# Designing an antibody Fv against a bacterial DUF3253 domain-containing protein

The target, a bacterial DUF3253 domain-containing protein or one domain of it: MSKASDAAPDVNIQEREIETRMLELLGQRSPGSSICPSDVARSLASEERAWRALMEPVRSTAESLARRGVVRVTQGTSDVDLSQPVKGPVRIRRGADWPE

The starting Fv, numbered sequentially along each chain: VH: DVQLQESGPSLVKPSQTLSLTCSVTGDSINIYSWSWIRKFPGNRLEYMGYVDRTGDAYYNPSLKSRISITRDTSKNQYYLDLNSVTTEDTATYYCANLLLEYWGQGTLVTVSA VL: DIVLTQSPATLSVTPGNSVSLSCRASQSVNIFFHWYQQKSHESPRLLIKYVSTLESGIPSRFSGSGSGTDFTLSINSVETEDFGMYFCQQSSISPATFGGGTKLEIK

Computed backbone of the complex, before any changes:
Amino acid sequence: MSKASDAAPDVNIQEREIETRMLELLGQRSPGSSICPSDVARSLASEERAWRALMEPVRSTAESLARRGVVRVTQGTSDVDLSQPVKGPVRIRRGADWPE
Amino acid sequence: DVQLQESGPSLVKPSQTLSLTCSVTGDSINIYSWSWIRKFPGNRLEYMGYVDRTGDAYYNPSLKSRISITRDTSKNQYYLDLNSVTTEDTATYYCANLLLEYWGQGTLVTVSA
Amino acid sequence: DIVLTQSPATLSVTPGNSVSLSCRASQSVNIFFHWYQQKSHESPRLLIKYVSTLESGIPSRFSGSGSGTDFTLSINSVETEDFGMYFCQQSSISPATFGGGTKLEIK
């Protein structure tokens, strides 16, 4: 007997869209490489106003994935927690639970 | 280039389960999310749901008790099962990626006694 | 669910003229707003994503604008291949929803 539904309501469809692009971009790089949040935003939208509006959602998505270990958010070699104030640019890298 | 193709029956009787397959070529389905959309007579489109890269599925609440979306990465396919169909489920069914950038050709499924 | 209301339902135009299609959302969808074209006997095709970003391979005569709840698709100098249905879509709030469509037809 198949389940008709086995997932919670998806109130974060925009997070899933951003997650998809983030993982695609990072997966296209070598395992030790990194991307920045603006790489994700610019890959989604080319107009400056649009991709700048995506920056906060992108950072929020990175934070969510980092809590799950899928990615790491770093400054230099140190992990940073985006749920806290963070000054300066950050990088997104594959985490310990990276899929594959 | 990524290509998607729906397959399955074109006629289903009321109360039965509508089962469709989407075959994906040109890339692996492993790390992406994949959607089902349908278009009713009269040009109304409905987003049905998607399956994510971990195999977890997410459904439109209007369908949640009747719908199942699954995948088989070894066959590079994903599936739609819609239970207990009625004539109101008559539509053209499309598979697509999450971002709706790539669409299959669509398959008309008629639900009729 | 977010309701997207497209207007007009049908728009008749002579090729070479320009048109604008409207879509209004029942509440803000931020920039998570997209436009699709569907010609007879074809699947939907993504034209514009995130309000204003033209999808690869789409002619530059198409453009998108708007914000929040009010969005416009513009076609500068309509060509004969542009006739068909146009749908707006939002992905801000689950479930994703589509507008009812605008039929662009030859005058």

Every structure and outcome here comes from computational prediction rather than laboratory measurement.

## Trial 1. VH R53F + VL F32L + VL Y50H

Combining VH R53F + VL F32L + VL Y50H sharply decreases predicted affinity. In the starting design, VH R53 forms a salt bridge with target E19, VL F32 rests against target Q14 and L54, and VL Y50 hydrogen-bonds to target E17. The variant cannot be placed reliably, so it is unclear which replacement matters most. The starting design stays.

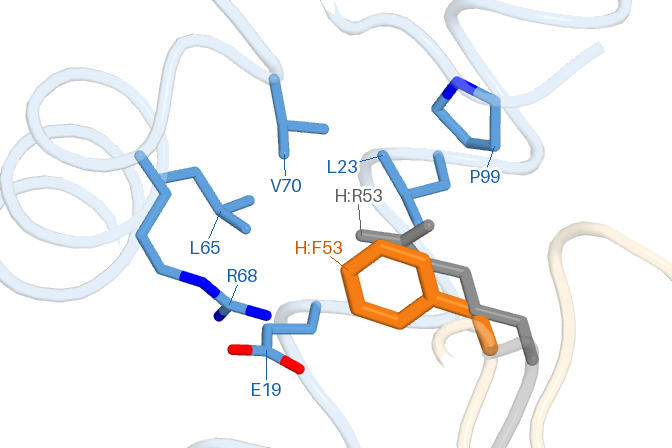
VH R53F near target E19, L23 and R68, with the old side chain gray, the new one orange and target residues blue. Here and below, any dashes link polar atoms that lie close in one sampled model; only those that persist from model to model count as bonds in the text.

## Trial 2. VH Y32L + VH T54F + VL I31V

With VH Y32L + VH T54F + VL I31V, the Fv is predicted to bind much more tightly. VH T54 has no lasting contact, whereas phenylalanine reaches target R68, V70 and P99. Covering this largely nonpolar patch plausibly drives the gain, although the replacements are not tested separately. VH L32 only grazes target T20, where tyrosine packs, and VL V31 preserves contact with target A53 and L54. Elsewhere, VL F32 gains target I18, while VH R53 loses its salt bridge. All three replacements are carried forward.

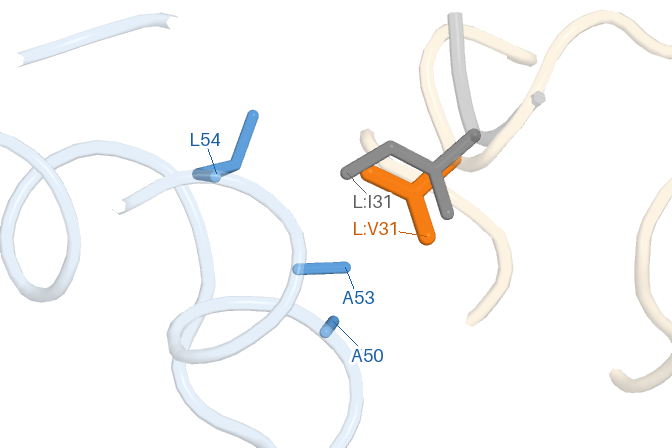
VL I31V beside target A50, A53 and L54.

## Trial 3. VH L98E + VL F32L

Predicted affinity decreases steeply for VH L98E + VL F32L. In the best design so far, VH L98 lies against target I13, R16 and E17, and VL F32 spans target Q14, I18, L54 and P57. No dependable complex emerges for the variant. Glutamate could pair with R16, but may instead be repelled by E17, and leucine offers less surface than the ring it replaces. Neither is kept.

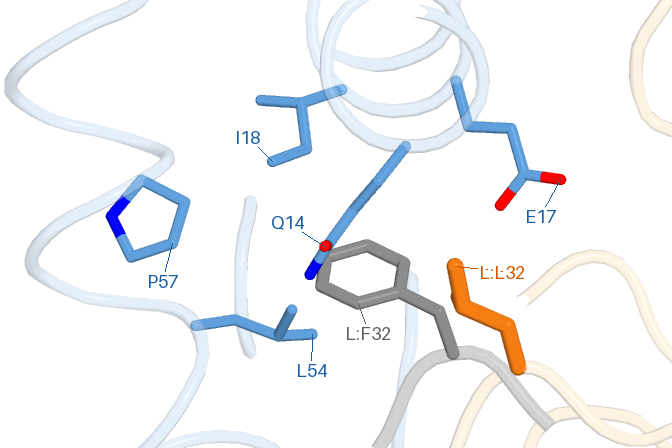
VL F32L among target Q14, I18, L54 and P57.

## Trial 4. VH D52Y + VH A57E + VL V31D

VH D52Y + VH A57E + VL V31D leaves predicted affinity essentially unchanged. VH D52 sits near the like charge of target E19, whereas tyrosine hydrogen-bonds to E19 and packs against it and target R16. VH E57 finds no stable partner, and VL D31 gives up packing on target A53 and L54, merely brushing the former. Gains and losses may cancel, though a shift in pose complicates that reading. The trial 2 design is retained.

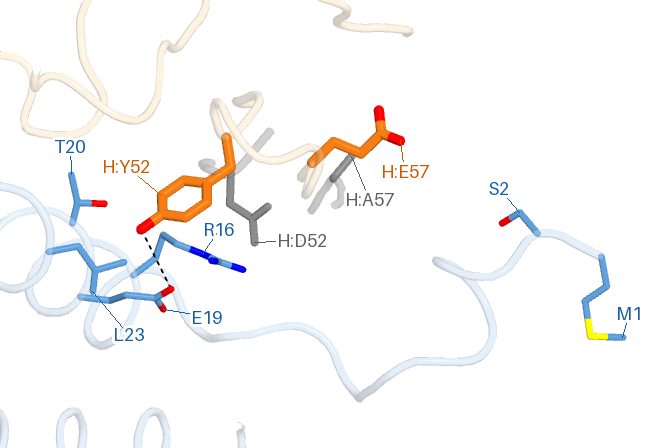
VH D52Y + VH A57E with target M1, S2, R16 and E19.

## Trial 5. VH N30S + VH L99F + VL V31L

The variant VH N30S + VH L99F + VL V31L is predicted to bind far more weakly. VH position 30 contributes little before or after. VH F99 extends beyond target E17 to T20 and R21, and VL L31 adds target A50. However, VL F32 loses target P57 and VL Y50 loses target L54. The larger side chains may disturb these aromatic neighbours, so extra contact need not mean a better fit. The variant is set aside.

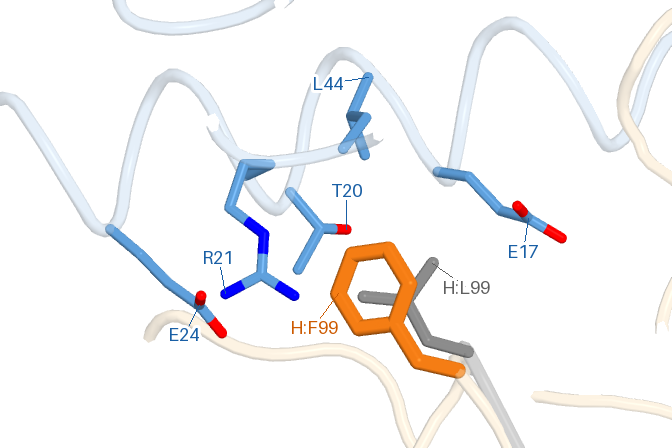
VH L99F beside target E17, T20 and R21.

## Trial 6. VH Y50K + VH D52N

A large decrease in predicted affinity follows VH Y50K + VH D52N. VH Y50 packs against target R16, whereas lysine forms salt bridges with target D10 and E15. VH N52 removes the negative charge near target E19 but scarcely contacts the target. The pose moves, separating VH F54 from target P99 and breaking the hydrogen bond from VH Y58 to R16. The new charge pairs apparently fail to compensate, and both replacements are dropped.

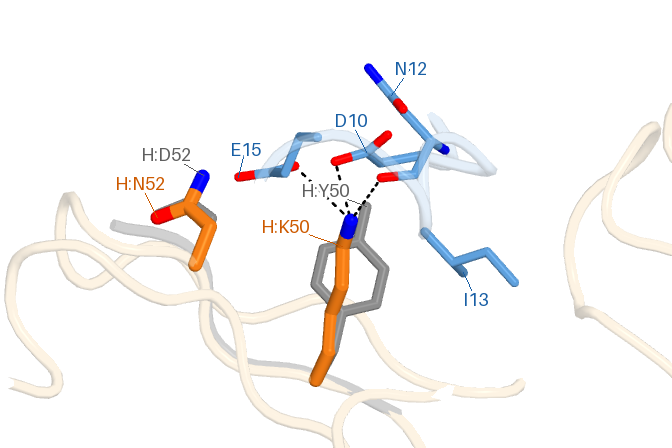
VH Y50K + VH D52N near target D10, N12 and E15, with the old binder laid onto the new pose.

## Trial 7. VH L32A + VL S91N

The pair VH L32A + VL S91N greatly decreases predicted affinity. Alanine removes only a marginal contact with target T20. VL N91 keeps the serine's hydrogen bond to target E17 and touches target I13, but the backbone hydrogen bond to target Q14 disappears. VL F32 also loses target I18, suggesting that a small residue at VL 91 lets the light chain sit closely against this helix. The best design so far is unchanged.

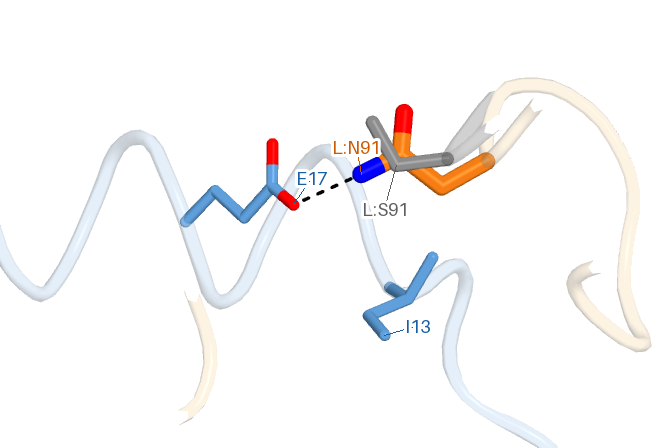
VL S91N next to target I13 and E17.

## Trial 8. VL F32L + VL S52G

Carrying VL F32L + VL S52G, the Fv is predicted to bind much more weakly. VL L32 holds only target Q14, leaving the nonpolar I18, L54 and P57 that phenylalanine covers. Glycine has no hydroxyl to maintain the hydrogen bond from VL S52 to target E47, and VL Y50 loses its bond to target E17. Both reduced packing and lost polar contacts probably contribute. Neither replacement is adopted.

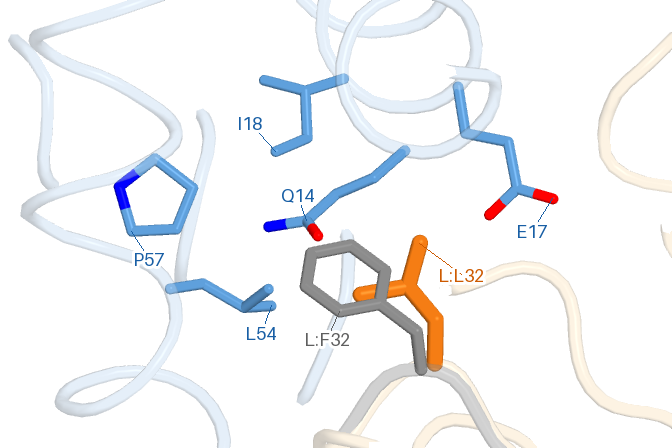
VL F32L with target Q14, E17, I18, L54 and P57.

## Trial 9. VH L98I + VL F32L

For VH L98I + VL F32L, predicted affinity decreases substantially. Isoleucine, which branches nearer the backbone than leucine, retains target R16 but loses I13 and E17. VL L32 touches target Q14 and E17, again missing the nonpolar group beside them, and the pose shifts. Shape seems to matter here even when hydrophobic character is preserved. The trial 2 design stands.

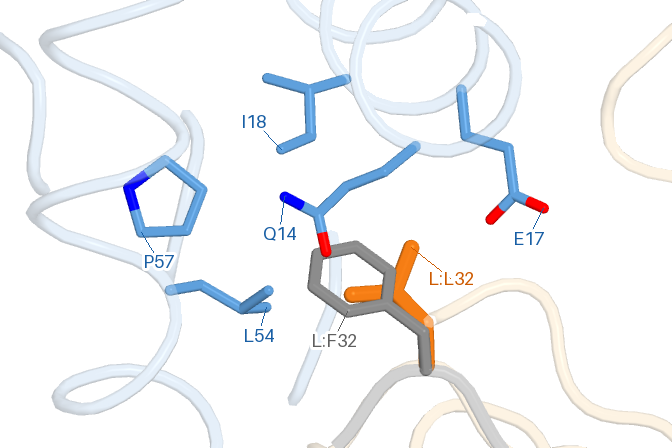
VL F32L alongside target Q14, E17, I18 and L54.

## Trial 10. VH L32N + VL Y50L

Introducing VH L32N + VL Y50L gives an Fv predicted to bind far more weakly. VH N32 loses the faint contact with target T20. VL L50 still meets target L44 and A45, but no longer reaches L54 and cannot hydrogen-bond to E17. Tyrosine probably suits this site because its ring covers nonpolar surface while its hydroxyl satisfies the acid. The pair is discarded.

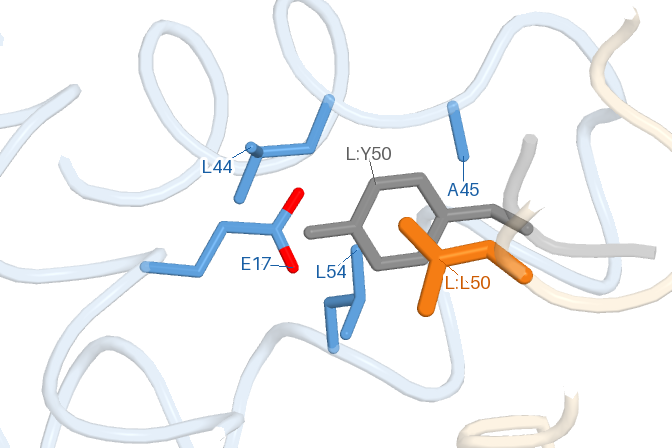
VL Y50L among target E17, L44, A45 and L54.

## Trial 11. VL F32L + VL K49W

Predicted affinity decreases heavily with VL F32L + VL K49W. The framework residue VL K49 lies near target R21, so removing its positive charge could relieve repulsion. Tryptophan is bulky, however, and arrives together with the loss of the VL F32 ring. With no reliable placement of the variant, the two effects cannot be separated. Neither is carried forward.

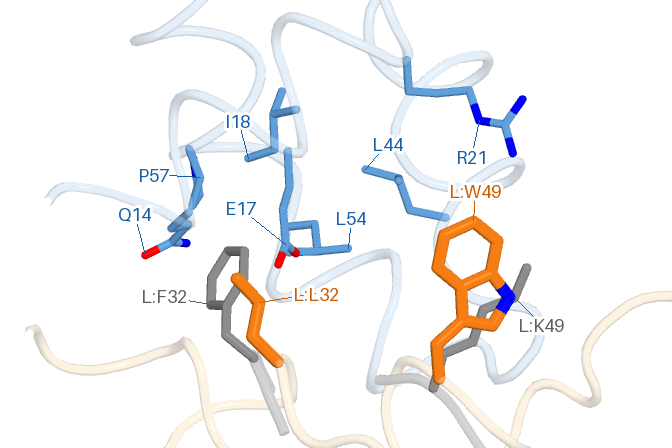
VL F32L + VL K49W near target I18, R21, L44 and L54.

## Trial 12. VH Y59F + VL F32L + VL Y50F

The combination VH Y59F + VL F32L + VL Y50F is predicted to bind much more weakly. VH Y59 only skims target M1 and S2, while VL Y50F removes the hydroxyl that bonds to target E17. The binding geometry becomes uncertain, and the accompanying VL F32L prevents any estimate of that hydroxyl's worth. The best design so far remains in place.

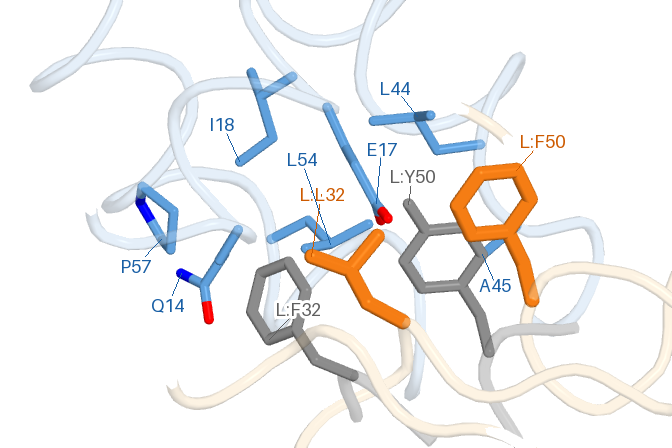
VL F32L + VL Y50F with target E17, I18, L44 and L54.

## Trial 13. VH Y58H + VH L99K + VL S91F

Together, VH Y58H + VH L99K + VL S91F cause a large decrease in predicted affinity. VH H58 touches target D10 instead of hydrogen-bonding to R16. VH K99 leaves target E17 and forms a salt bridge with E24, while VH E101 loses its bridge to target R21. VL F91 packs on target I13, Q14 and E17 but forfeits both of the serine's hydrogen bonds. The new contacts seem a poor exchange, and none of the replacements is kept.

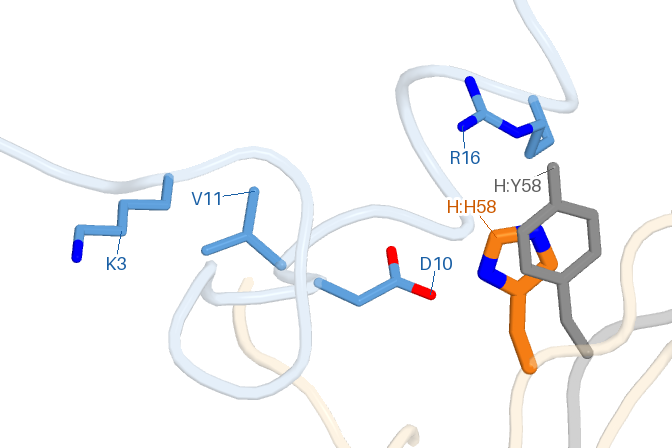
VH Y58H near target K3, D10 and R16.

## Trial 14. VH L98F + VH L99I

With VH L98F + VH L99I, predicted affinity decreases sharply. VH F98 keeps target R16 and E17 but loses I13, and VH I99 adds target T20 to its E17 contact. VH Y50 gains a hydrogen bond to R16, while the salt bridge from VH E101 to target R21 breaks. That loss may contribute, but these modest changes do not fully explain so large an effect. Both leucines stay.

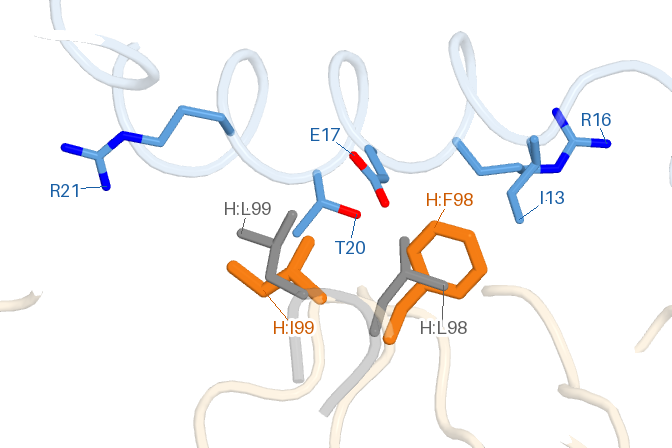
VH L98F + VH L99I against target I13, R16, E17, T20 and R21.

## Trial 15. VH D52T + VL I93V

The Fv bearing VH D52T + VL I93V is predicted to bind more tightly. Threonine removes the negative charge near target E19 and packs against R16. That arginine loses its hydrogen bond to VH Y58 but gains one to VH Y50, along with a salt bridge to VH D56. VH F54 adds target L23. VL V93 only brushes target N12 and I13, making VH D52T the likelier contributor. Charge removal alone may not suffice, since the variants with tyrosine or asparagine here, each carrying other replacements, bring no gain. This becomes the best design so far.

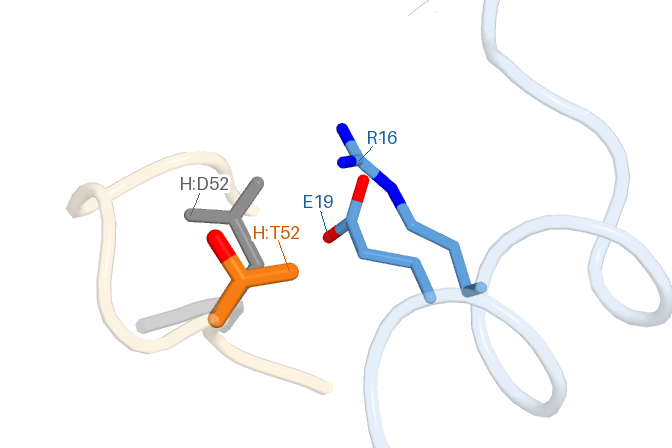
VH D52T beside target R16 and E19.

## Trial 16. VH Y50Q + VH L99Y + VL T53K

Relative to the trial 15 design, VH Y50Q + VH L99Y + VL T53K greatly decreases predicted affinity. VH Q50 still touches target R16 but loses the hydrogen bond to it and the contact with I13. VH Y99 adds hydrogen bonds to the target backbone at E17 and R21, and VL K53 trades bonds with target S46 for one to the S43 backbone. The pose shifts, and VH T52, D56 and L98 lose their hold on R16, a likely cause of the decline. The variant is not kept.

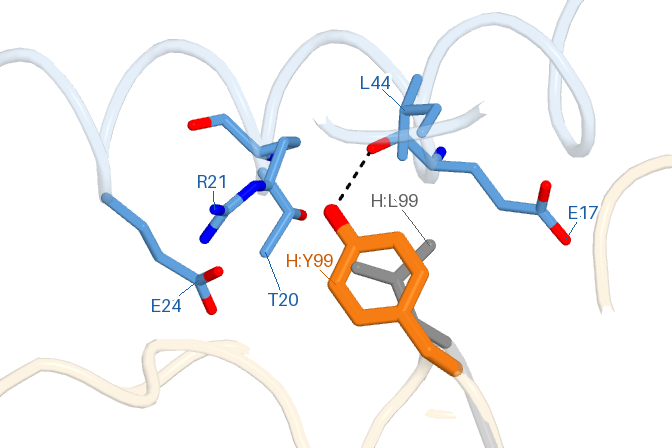
VH L99Y next to target E17, T20 and R21.

## Trial 17. VL V31T + VL Y50D + VL S92E

VL V31T + VL Y50D + VL S92E is predicted to bind far more weakly. Beforehand, VL V31 packs on target A53 and L54, VL Y50 bonds to target E17, and VL S92 bonds to target Q14. No trustworthy pose is obtained afterwards. Threonine brings polarity to a nonpolar contact, and the two new acids, especially the aspartate, may be repelled by E17. All three are dropped.

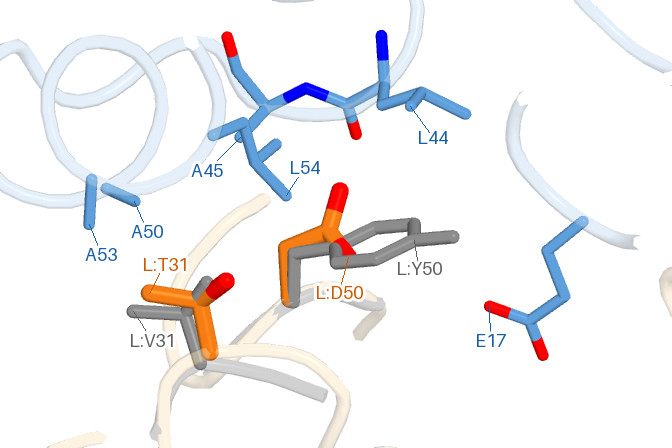
VL Y50D + VL V31T near target E17, L44, A53 and L54, with the variant laid onto the earlier design's pose.

## The best design and what the target favors

The best design overall comes from trial 15 and carries VH Y32L + VH D52T + VH T54F + VL I31V + VL I93V. Its interface is modelled with confidence, and it is predicted to bind much more tightly than the starting Fv.

Its sequence is: VH: DVQLQESGPSLVKPSQTLSLTCSVTGDSINILSWSWIRKFPGNRLEYMGYVTRFGDAYYNPSLKSRISITRDTSKNQYYLDLNSVTTEDTATYYCANLLLEYWGQGTLVTVSA VL: DIVLTQSPATLSVTPGNSVSLSCRASQSVNVFFHWYQQKSHESPRLLIKYVSTLESGIPSRFSGSGSGTDFTLSINSVETEDFGMYFCQQSSVSPATFGGGTKLEIK

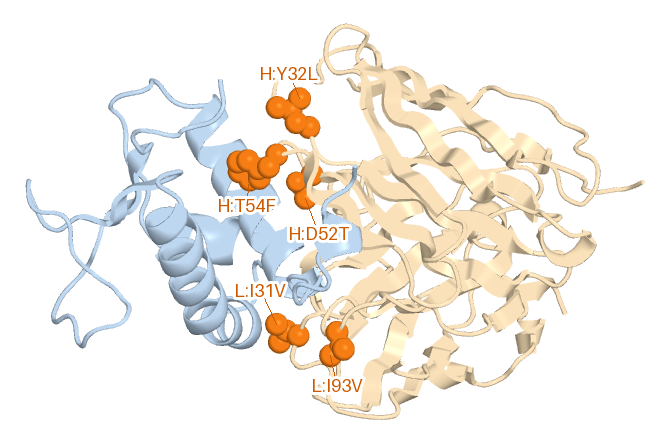
The whole final complex, with the target pale blue, the binder pale orange and side chains that differ from the start as orange spheres.

The predictions favor a binder that grips the target helix running from I13 to E24 and covers the nonpolar patches on either side. Since replacements always come in groups, each preference is an inference.

On one side, phenylalanine at VH 54 covers target L23, R68, V70 and P99. On the other, phenylalanine at VL 32 covers target I18, L54 and P57, assisted by a compact valine at VL 31. Along the helix, leucines at VH 98 and 99 appear to fit best. Target R16 is well served by tyrosine at VH 50, a small neutral threonine at VH 52 and aspartate at VH 56, while target R21 pairs with VH E101. Target E17 takes hydrogen bonds from the hydroxyls of VL Y50 and S91. Small polar residues complete the edge, with VL S92 bonding to target Q14, and VL S52 and T53 to target E47 and S46.

The predictions argue against placing acids near target E17 or E19, enlarging VL S91, and trading existing packing for new salt bridges. Most consistently, they disfavor giving up the aromatic residues at VL 32, VL 50 and VH 50: every variant that does so is predicted to bind far more weakly.